# A Nanobody Interface on the Export Chaperone SecB, Examined Swap by Swap

The target was the protein-export protein SecB from *Ignatzschineria*, possibly a single domain of it. SecB is a bacterial chaperone that keeps newly made proteins fit for export. All structures here were modelled, and each reported effect on binding rests on a computed interface score, not an experiment.

Target sequence: MSETNQTNEVNQENQASFDILRIYTKNVSLESPSTPEIFKMEVQPEIQIQLSNEEREIEPGIHEVALKVTVTAKSEDKIMFIAEVEQAGLFQLVNFPAEQLQAIRGGYCPNILYPYARQSLDNLISKGGFPPVILSPINFEAVYAERQAQMRADAENMDA

The binder was a nanobody of 125 residues, numbered sequentially along the chain rather than by an antibody scheme.

Starting binder sequence: QVQLVESGGGVVQPGRSLRLSCAASGSTSSLYAMGWYRQAPGKQRELVASIYIRSGDTNYADSVKGRFTISRDNSKNTMYLQMNSLKPEDTAVYYCYAVTMRILSVNEVILNRYWGQGTQVTVSS

Structure prediction before any mutation:
Amino acid sequence: MSETNQTNEVNQENQASFDILRIYTKNVSLESPSTPEIFKMEVQPEIQIQLSNEEREIEPGIHEVALKVTVTAKSEDKIMFIAEVEQAGLFQLVNFPAEQLQAIRGGYCPNILYPYARQSLDNLISKGGFPPVILSPINFEAVYAERQAQMRADAENMDA
Amino acid sequence: QVQLVESGGGVVQPGRSLRLSCAASGSTSSLYAMGWYRQAPGKQRELVASIYIRSGDTNYADSVKGRFTISRDNSKNTMYLQMNSLKPEDTAVYYCYAVTMRILSVNEVILNRYWGQGTQVTVSS
Repeated sequence: MSETNQTNEVNQENQASFDILRIYTKNVSLESPSTPEIFKMEVQPEIQIQLSNEEREIEPGIHEVALKVTVTAKSEDKIMFIAEVEQAGLFQLVNFPAEQLQAIRGGYCPNILYPYARQSLDNLISKGGFPPVILSPINFEAVYAERQAQMRADAENMDA
Repeated sequence: QVQLVESGGGVVQPGRSLRLSCAASGSTSSLYAMGWYRQAPGKQRELVASIYIRSGDTNYADSVKGRFTISRDNSKNTMYLQMNSLKPEDTAVYYCYAVTMRILSVNEVILNRYWGQGTQVTVSS
């Protein structure tokens, strides 16, 4: 009787847990170096998106994940605008195995942050006087998996 | 630098089918996703369907689920949209798009988006 209860209590105390404590914007910027002349151009802009993320453990089990999204729009080799948002969150990540923790911080957490960053980017682009930019859906877990696959391939080549 | 060329648009009666093609050329080794958007007169461009290159996972707008099928021929870098049971509401210019992904570092990736020129689909009796 007592052994069964002790085993169950230990397992409950060691269960992995995930919580969102806070979501916040760390930085926003907009640059439009070719205005007002760029407004005369009606060519569909080329869109480049640069994604960068940083993670740090600020207290035991509490991690800041920051997703920086930089959208560069060009028309005929001229920069129409550069819009950037750094969107962050505080996440409580307790009792995850190390590999799972990295996947959560590198893929799952950015997926949570991206809609907030996207809304901020849409607002910035509108404030710049530009028409809406269609941002393709991004699956950050798929991006994370692709990065991990490339890093494994690179490590295997270096071991040769 | 990816170039996209659409084909297969035209005029059809309601209930009929069309198949759109999109051929990708240029720097295609870094393709991450491809898909179709459409834009009807006076409306915003909307996502129709997409496909992720590595996983093959697909995504569809609710308005086309069960009627449209996106597919890809990896050997030719050609994407298709099979459009069955066409309705007048499907009338639009259909644009192919592609996204390339380049990994710069452990923490940085770059996505570039490319559009095709568009192909007209008209569904009317």

The modelled site on the target had three parts: a strand (Ile47 to Glu54), a loop (Ile134 to Asn139) and a helical face (Glu141 to Arg152). The helix offered small nonpolar residues, such as Ala142 and Val143, beside charged ones, Glu146 and Arg147.

In the starting design, the binder's long CDR3 lay along the target strand. Its Asn107, Val109, Leu111 and Arg113 paired backbone to backbone with the target's Asn53, Leu51, Ile49 and Ile47. Binder residues Tyr32 and Met101 packed against the helix, Arg54 formed a salt bridge with Glu146, and framework residues Tyr37 and Arg45 met Ile134.

Each design below carried one or two swaps and was compared with the best design so far, which at first was the starting design.

## 1. Val109His

Set against the starting design, the Val109His variant was predicted to be a weaker binder of the target. Val109, in CDR3, had paired with the backbone of Leu51 while its side chain packed on the target's Leu51, Val143 and Arg147. The model could not place His109 with confidence. A bulkier, polar ring probably suited this partly nonpolar pocket less well than valine. The starting design was kept.

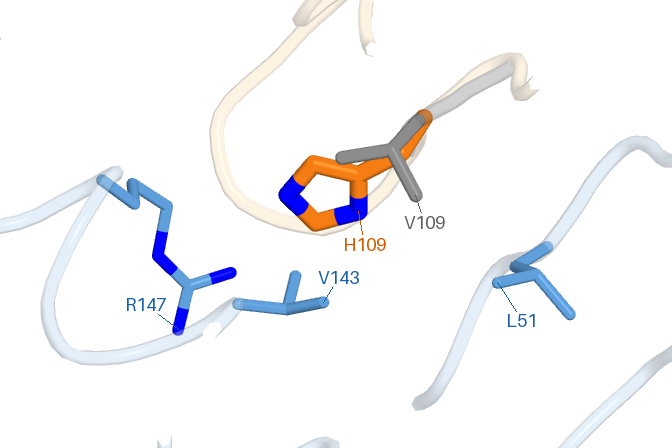
Close-up of Val109His, with the old side chain in gray, the new one in orange and target residues Leu51, Val143 and Arg147 in blue. Only one of the repeated predictions is pictured each time, with dashes for its possible hydrogen bonds; some don't hold up in repeat predictions, and the text doesn't count them.

## 2. Val109Glu

With Val109Glu in place, binding was predicted to rise. Glu109 kept the backbone pairing with Leu51 and the packing on Val143, gave up the side-chain packing on Leu51, and formed a salt bridge with the target's Arg147. Nearby, the side chain of binder Asn107 gained a hydrogen bond to the backbone of Asn53. The likely reason is charge: an acidic side chain complements Arg147. This swap was carried forward.

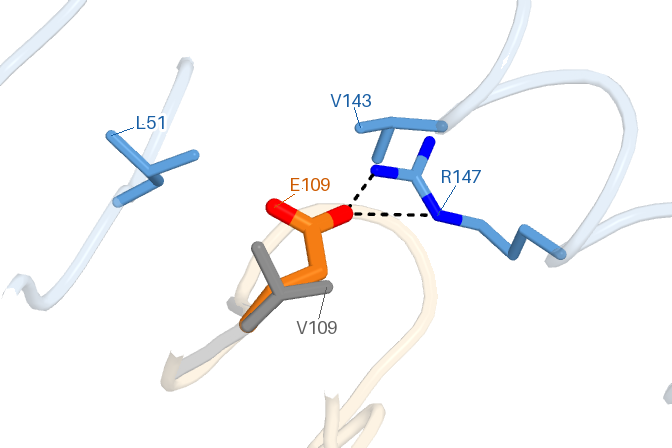
Close-up of Val109Glu, with target residues Leu51, Val143 and Arg147.

## 3. Tyr32Asn

With Tyr32Asn installed, the binder was expected to prove inferior to the best design so far. Tyr32, in CDR1, had packed on the target's Val143 and hydrogen-bonded to the backbone of Asn139. Asn32 made no steady contact, and binder Leu111 also lost its packing on Ile138. Asparagine is probably too small and polar to replace what the tyrosine supplied. The swap was dropped.

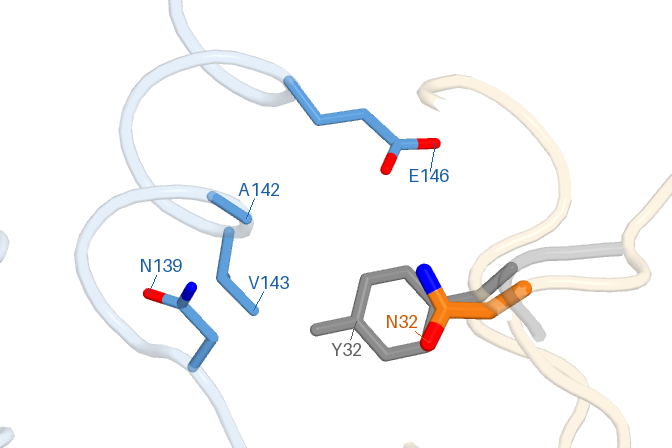
Close-up of Tyr32Asn, with target residues Asn139, Ala142, Val143 and Glu146.

## 4. Tyr97Arg

The Tyr97Arg variant, set against the best design so far, was predicted to be a weaker binder. Tyr97, in CDR3, had only grazed the target's Pro137. Arg97 gained a hydrogen bond to Ser136, yet Leu111 lost its packing on Ile138. That lost nonpolar contact may have outweighed the new polar one, although the contacts do not settle the matter. The swap was dropped.

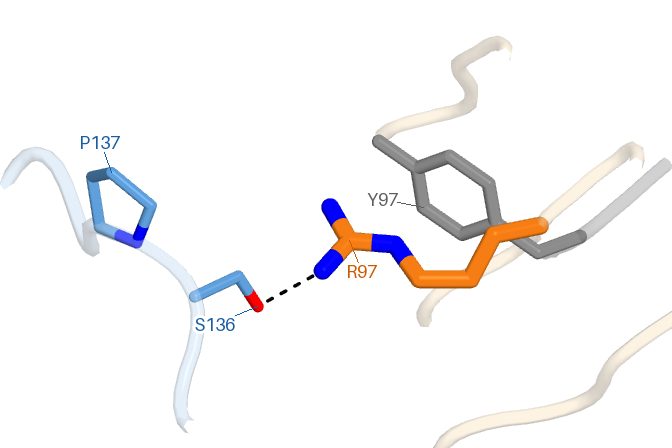
Close-up of Tyr97Arg, with target residues Ser136 and Pro137.

## 5. Tyr32Val

With Tyr32Val in place, binding was predicted to stay about level. Val32 lost tyrosine's hydrogen bond to the backbone of Asn139 and its packing on Val143, but packed on Glu146. Around it, binder Tyr37 gained a hydrogen bond to Ser136, Tyr52 gained one to the backbone of Asn139, and Met101 packed on Arg147. These gains may have offset the losses. The best design so far kept its tyrosine.

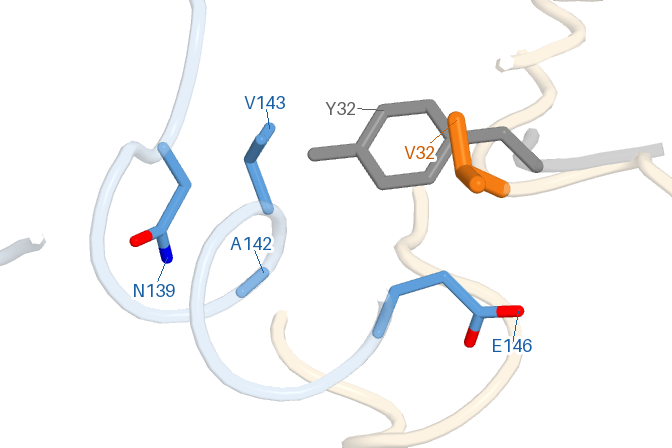
Close-up of Tyr32Val, with target residues Asn139, Ala142, Val143 and Glu146.

## 6. Ser105Tyr

With Ser105Tyr installed, the binder was expected to prove inferior. Ser105, in CDR3, had come only lightly near the target's Arg147, and Tyr105 found no steady partner at all. Binder Asn107 did gain a hydrogen bond to Arg147, so the contacts alone do not explain the decline. The swap was not kept.

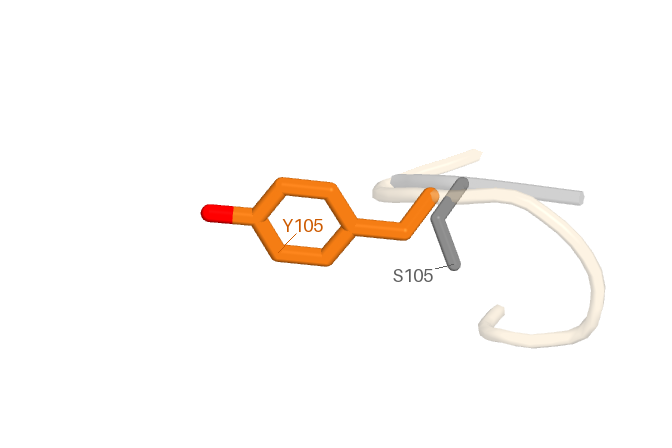
Close-up of Ser105Tyr, where no target residue is close enough to be drawn.

## 7. Tyr32Arg

The Tyr32Arg variant, set against the best design so far, was predicted to be a weaker binder. Arg32 formed a salt bridge with the target's Glu146, but the packing on Val143 and the hydrogen bond to the backbone of Asn139 were gone. Val32 had lost the same two contacts and held level, so their loss alone is not a full explanation. Perhaps a charged side chain suits this partly nonpolar patch less well. Tyrosine stayed.

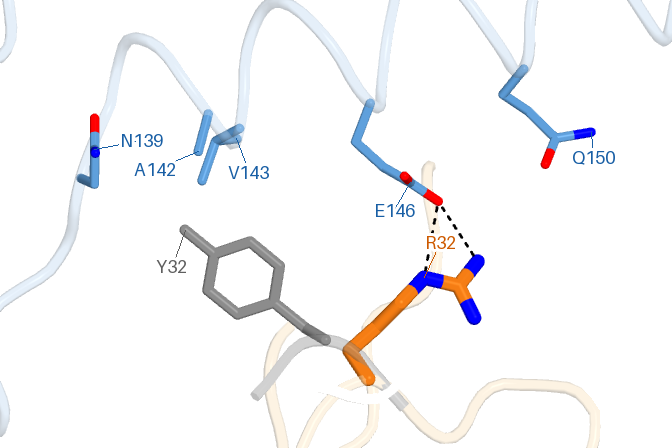
Close-up of Tyr32Arg, with target residues Asn139, Ala142, Val143, Glu146 and Gln150.

## 8. Arg113Gln

With Arg113Gln in place, binding was predicted to rise. In the best design so far, the side chain of Arg113, at the end of CDR3, hydrogen-bonded to the backbone of the target's Ile134. Gln113 kept that bond, added others to the backbone and side chain of Ser136, packed on Leu135 and Ser136, and paired backbone to backbone with Ile47. Binder Tyr97 also settled against Ser136 and Pro137. An uncharged polar side chain appears well matched to this loop. The swap was carried forward.

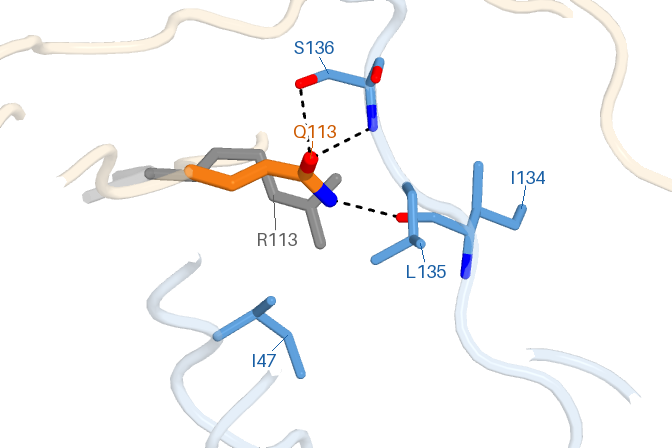
Close-up of Arg113Gln, with target residues Ile47, Ile134, Leu135 and Ser136.

## 9. Ser55Ile

With Ser55Ile installed, the binder was expected to prove superior to the best design so far. Ser55, in CDR2, had no steady contact, whereas Ile55 packed on the target's Ala142. Binder Arg54 gained packing on Ala145, and Glu109 on Arg147. In exchange, Tyr97 lost Pro137, and the backbone of Val106 lost a hydrogen bond to Arg147. The gain plausibly came from placing a nonpolar side chain against the alanine-bearing helix. The swap was carried forward.

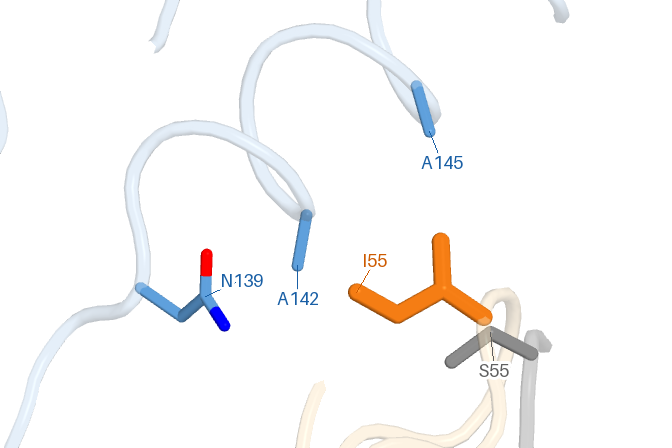
Close-up of Ser55Ile, with target residues Asn139, Ala142 and Ala145.

## 10. Ile55Gly/Glu109Val

The Ile55Gly/Glu109Val variant, set against the best design so far, was predicted to be a weaker binder. Gly55 no longer reached Ala142, and binder Tyr32 and Arg54 lost their packing on Ala142 and Ala145. Val109 kept the pairing with Leu51 and the packing on Val143 and Arg147, but not the salt bridge with Arg147. Two sets of contacts were thus lost together, and this design cannot apportion the decline between them. Neither swap was kept.

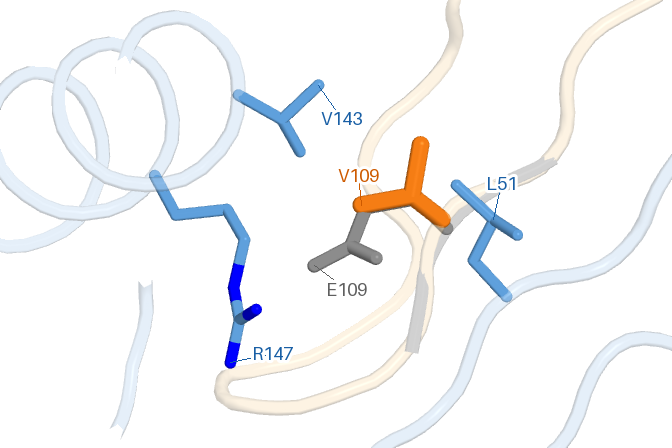
Close-up of Glu109Val, with target residues Leu51, Val143 and Arg147.

## 11. Val106Tyr

With Val106Tyr in place, binding was predicted to stay about level. Val106, in CDR3, had lightly touched the target's Arg147. Tyr106 touched Arg147 and Glu54 just as lightly, while binder Asn107 gained a hydrogen bond to Glu54. The larger aromatic ring found little to pack on, which fits the unchanged result. Valine was retained.

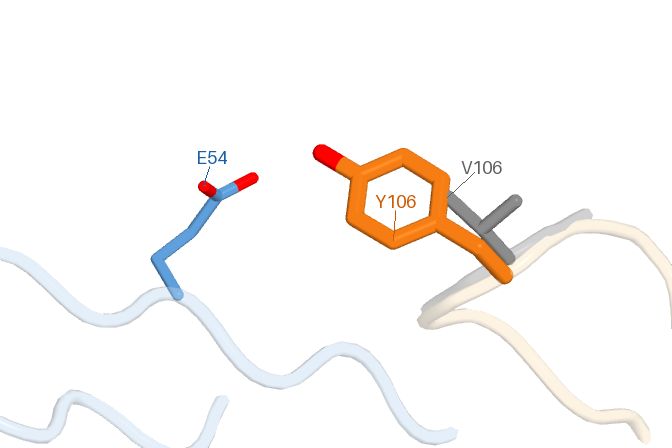
Close-up of Val106Tyr, with target residue Glu54.

## 12. Glu108Ile

With Glu108Ile installed, the binder was expected to prove roughly equivalent to the best design so far. Glu108, in CDR3, had packed on the target's Ser52, and Ile108 packed on Gln50 instead. One modest contact replaced another, which probably explains the even result. Glutamate was retained.

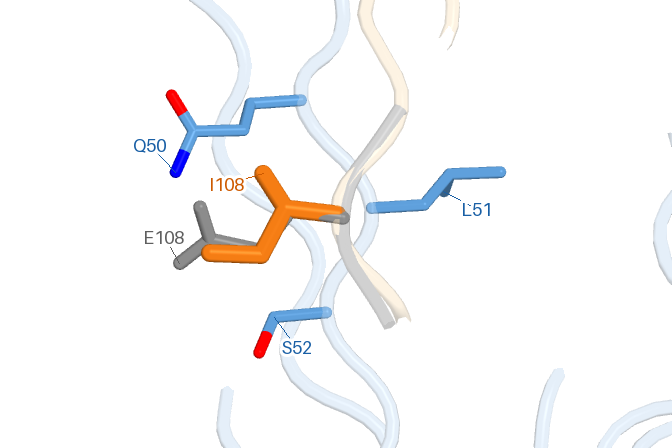
Close-up of Glu108Ile, with target residues Gln50, Leu51 and Ser52.

## 13. Ile55Gly

The Ile55Gly variant, set against the best design so far, was predicted to be a weaker binder. This was half of the earlier pair, now tested with Glu109 intact. Gly55 again lost Ala142, as did Tyr32, and Arg54 lost Ala145. The backbone of Val106 regained its hydrogen bond to Arg147, apparently without compensating. Glycine has no side chain to cover the helix, so this swap alone was enough to lower predicted binding. Isoleucine stayed.

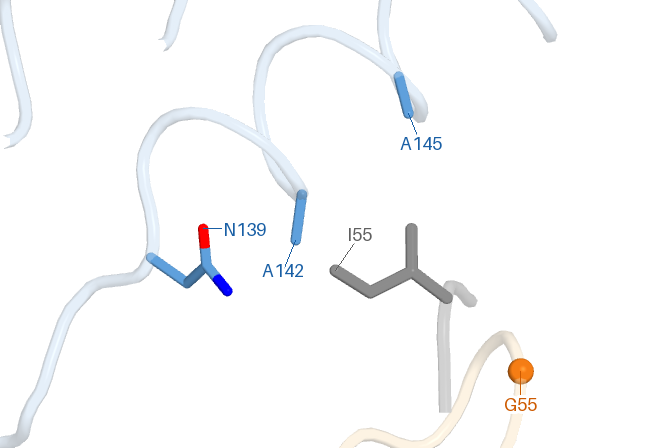
Close-up of Ile55Gly, with target residues Asn139, Ala142 and Ala145.

## 14. Leu31Ile/Asp57Asn

With Leu31Ile/Asp57Asn in place, binding was predicted to rise. Leu31, in CDR1, had only brushed the target's Glu146, and Ile31 made no steady contact. Asp57, in CDR2, and its replacement Asn57 both touched Asn139 lightly. Binder Tyr32 shifted its contacts, gaining packing on Glu146 but losing Val143 and the hydrogen bond to the backbone of Asn139. These changes do not explain the improvement, and the swaps were not separated. Both were carried forward.

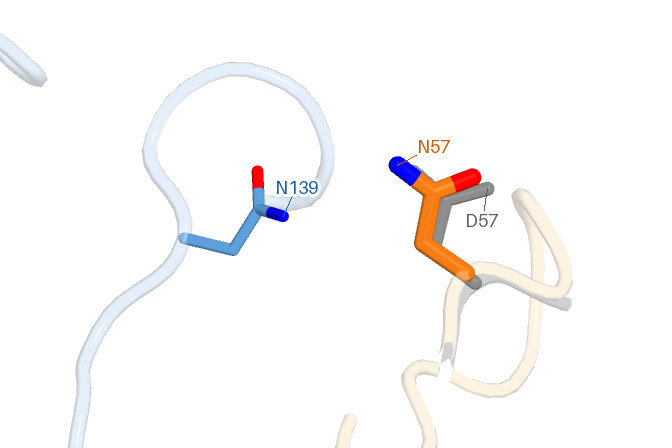
Close-up of Asp57Asn, with target residue Asn139.

## 15. Ile55Asn

With Ile55Asn installed, the binder was expected to prove far inferior to the best design so far. Asn55 made no steady contact in place of isoleucine's packing on Ala142, and Arg54 lost Ala145. Tyr32 regained Val143 and Gln113 packed on Ser136, but neither rescued the design. A polar side chain facing a nonpolar patch is the probable cause, though the contacts do not account for so large a drop. Isoleucine stayed.

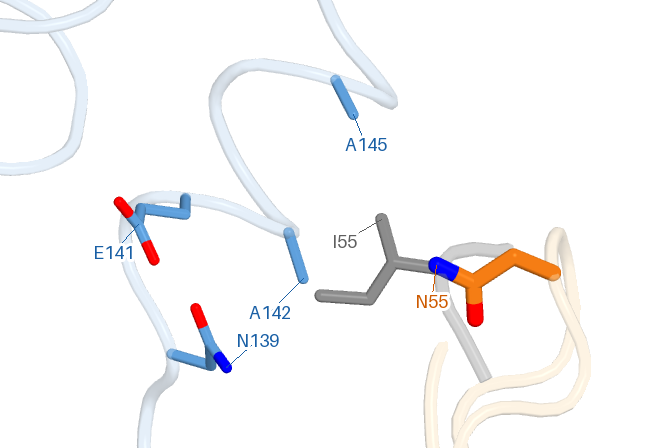
Close-up of Ile55Asn, with target residues Asn139, Glu141, Ala142 and Ala145.

## 16. Tyr97Lys

The Tyr97Lys variant, set against the best design so far, was predicted to be a weaker binder. Tyr97 had packed on the target's Ser136. Lys97 hydrogen-bonded to Ser136 and to the backbone of Ile134, and binder Tyr52 gained a hydrogen bond to the backbone of Pro137. However, Gln113 lost its packing on Leu135 and its hydrogen bond to the Ser136 side chain. Lysine may have competed with Gln113 for the same loop. Tyrosine stayed.

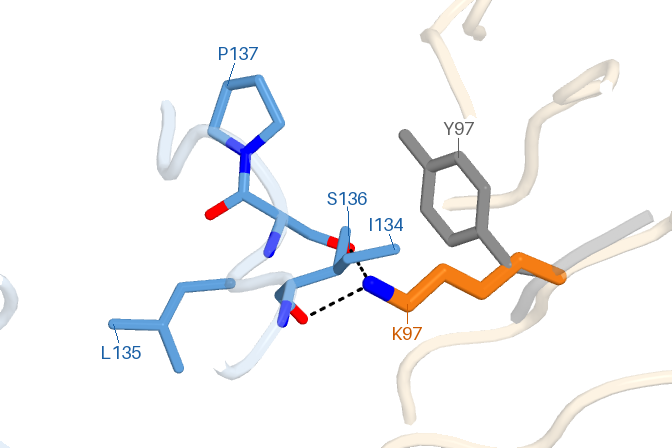
Close-up of Tyr97Lys, with target residues Ile134, Leu135, Ser136 and Pro137.

## 17. Val99Ala/Leu104Trp

With Val99Ala/Leu104Trp in place, binding was predicted to fall. Both positions lie in CDR3. Val99 and Ala99 alike only touched the target's Ser136, while Leu104 had brushed Gln50 and Trp104 held nothing steadily. Asn107 lost its side-chain hydrogen bond to the backbone of Asn53, although Tyr37, Tyr97 and Ser105 each gained a contact. The contacts give no clear reason, and the swaps were not separated. Neither was kept.

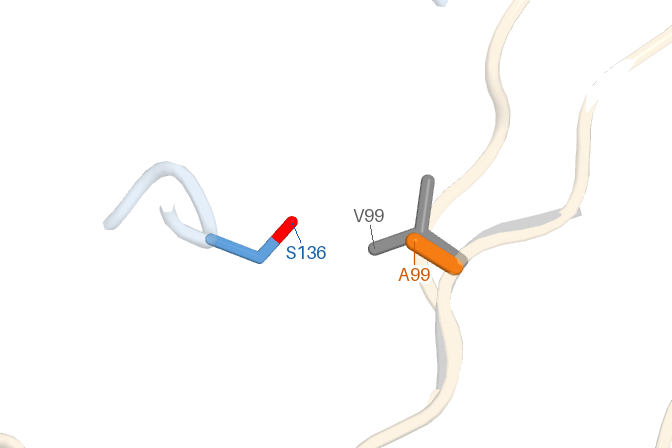
Close-up of Val99Ala, with target residue Ser136.

## The final design

The best design overall was the one that added Leu31Ile/Asp57Asn to Val109Glu, Arg113Gln and Ser55Ile. It was predicted to bind far better than the starting design, with a confidently modelled interface.

Final binder sequence: QVQLVESGGGVVQPGRSLRLSCAASGSTSSIYAMGWYRQAPGKQRELVASIYIRIGNTNYADSVKGRFTISRDNSKNTMYLQMNSLKPEDTAVYYCYAVTMRILSVNEEILNQYWGQGTQVTVSS

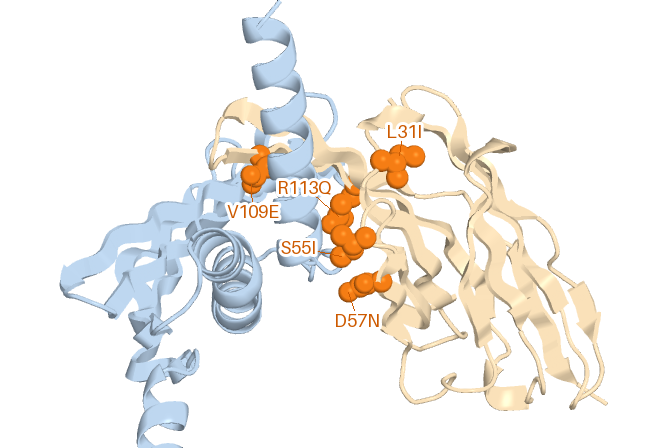
The whole final complex, with the target in pale blue, the binder in pale orange and the side chains that differ from the start as orange spheres.

## What this target wants from a binder

The predictions favored a CDR3 that pairs along the target strand from Ile47 to Asn53, with side chains matched to the helix and loop beside it. At position 109, glutamate was favored, probably for its salt bridge with Arg147; valine was the weaker starting choice, and histidine was weaker still. At position 113, glutamine was favored over arginine where the loop offers Ser136 and exposed backbone.

Position 55 called for a nonpolar side chain against Ala142. Isoleucine outranked serine and glycine, and asparagine was much the worst swap made to it. At position 32, tyrosine and valine were about equal, whereas asparagine and arginine were disfavored. Tyrosine was also preferred at position 97, where both arginine and lysine gained hydrogen bonds yet lowered predicted binding. A new polar contact is therefore no guarantee of improvement here.

Positions 106 and 108 tolerated the swaps tried, while tyrosine at 105 is best avoided. Isoleucine at 31 and asparagine at 57 were favored only as a pair, and alanine at 99 and tryptophan at 104 disfavored only as a pair, so their separate effects remain open.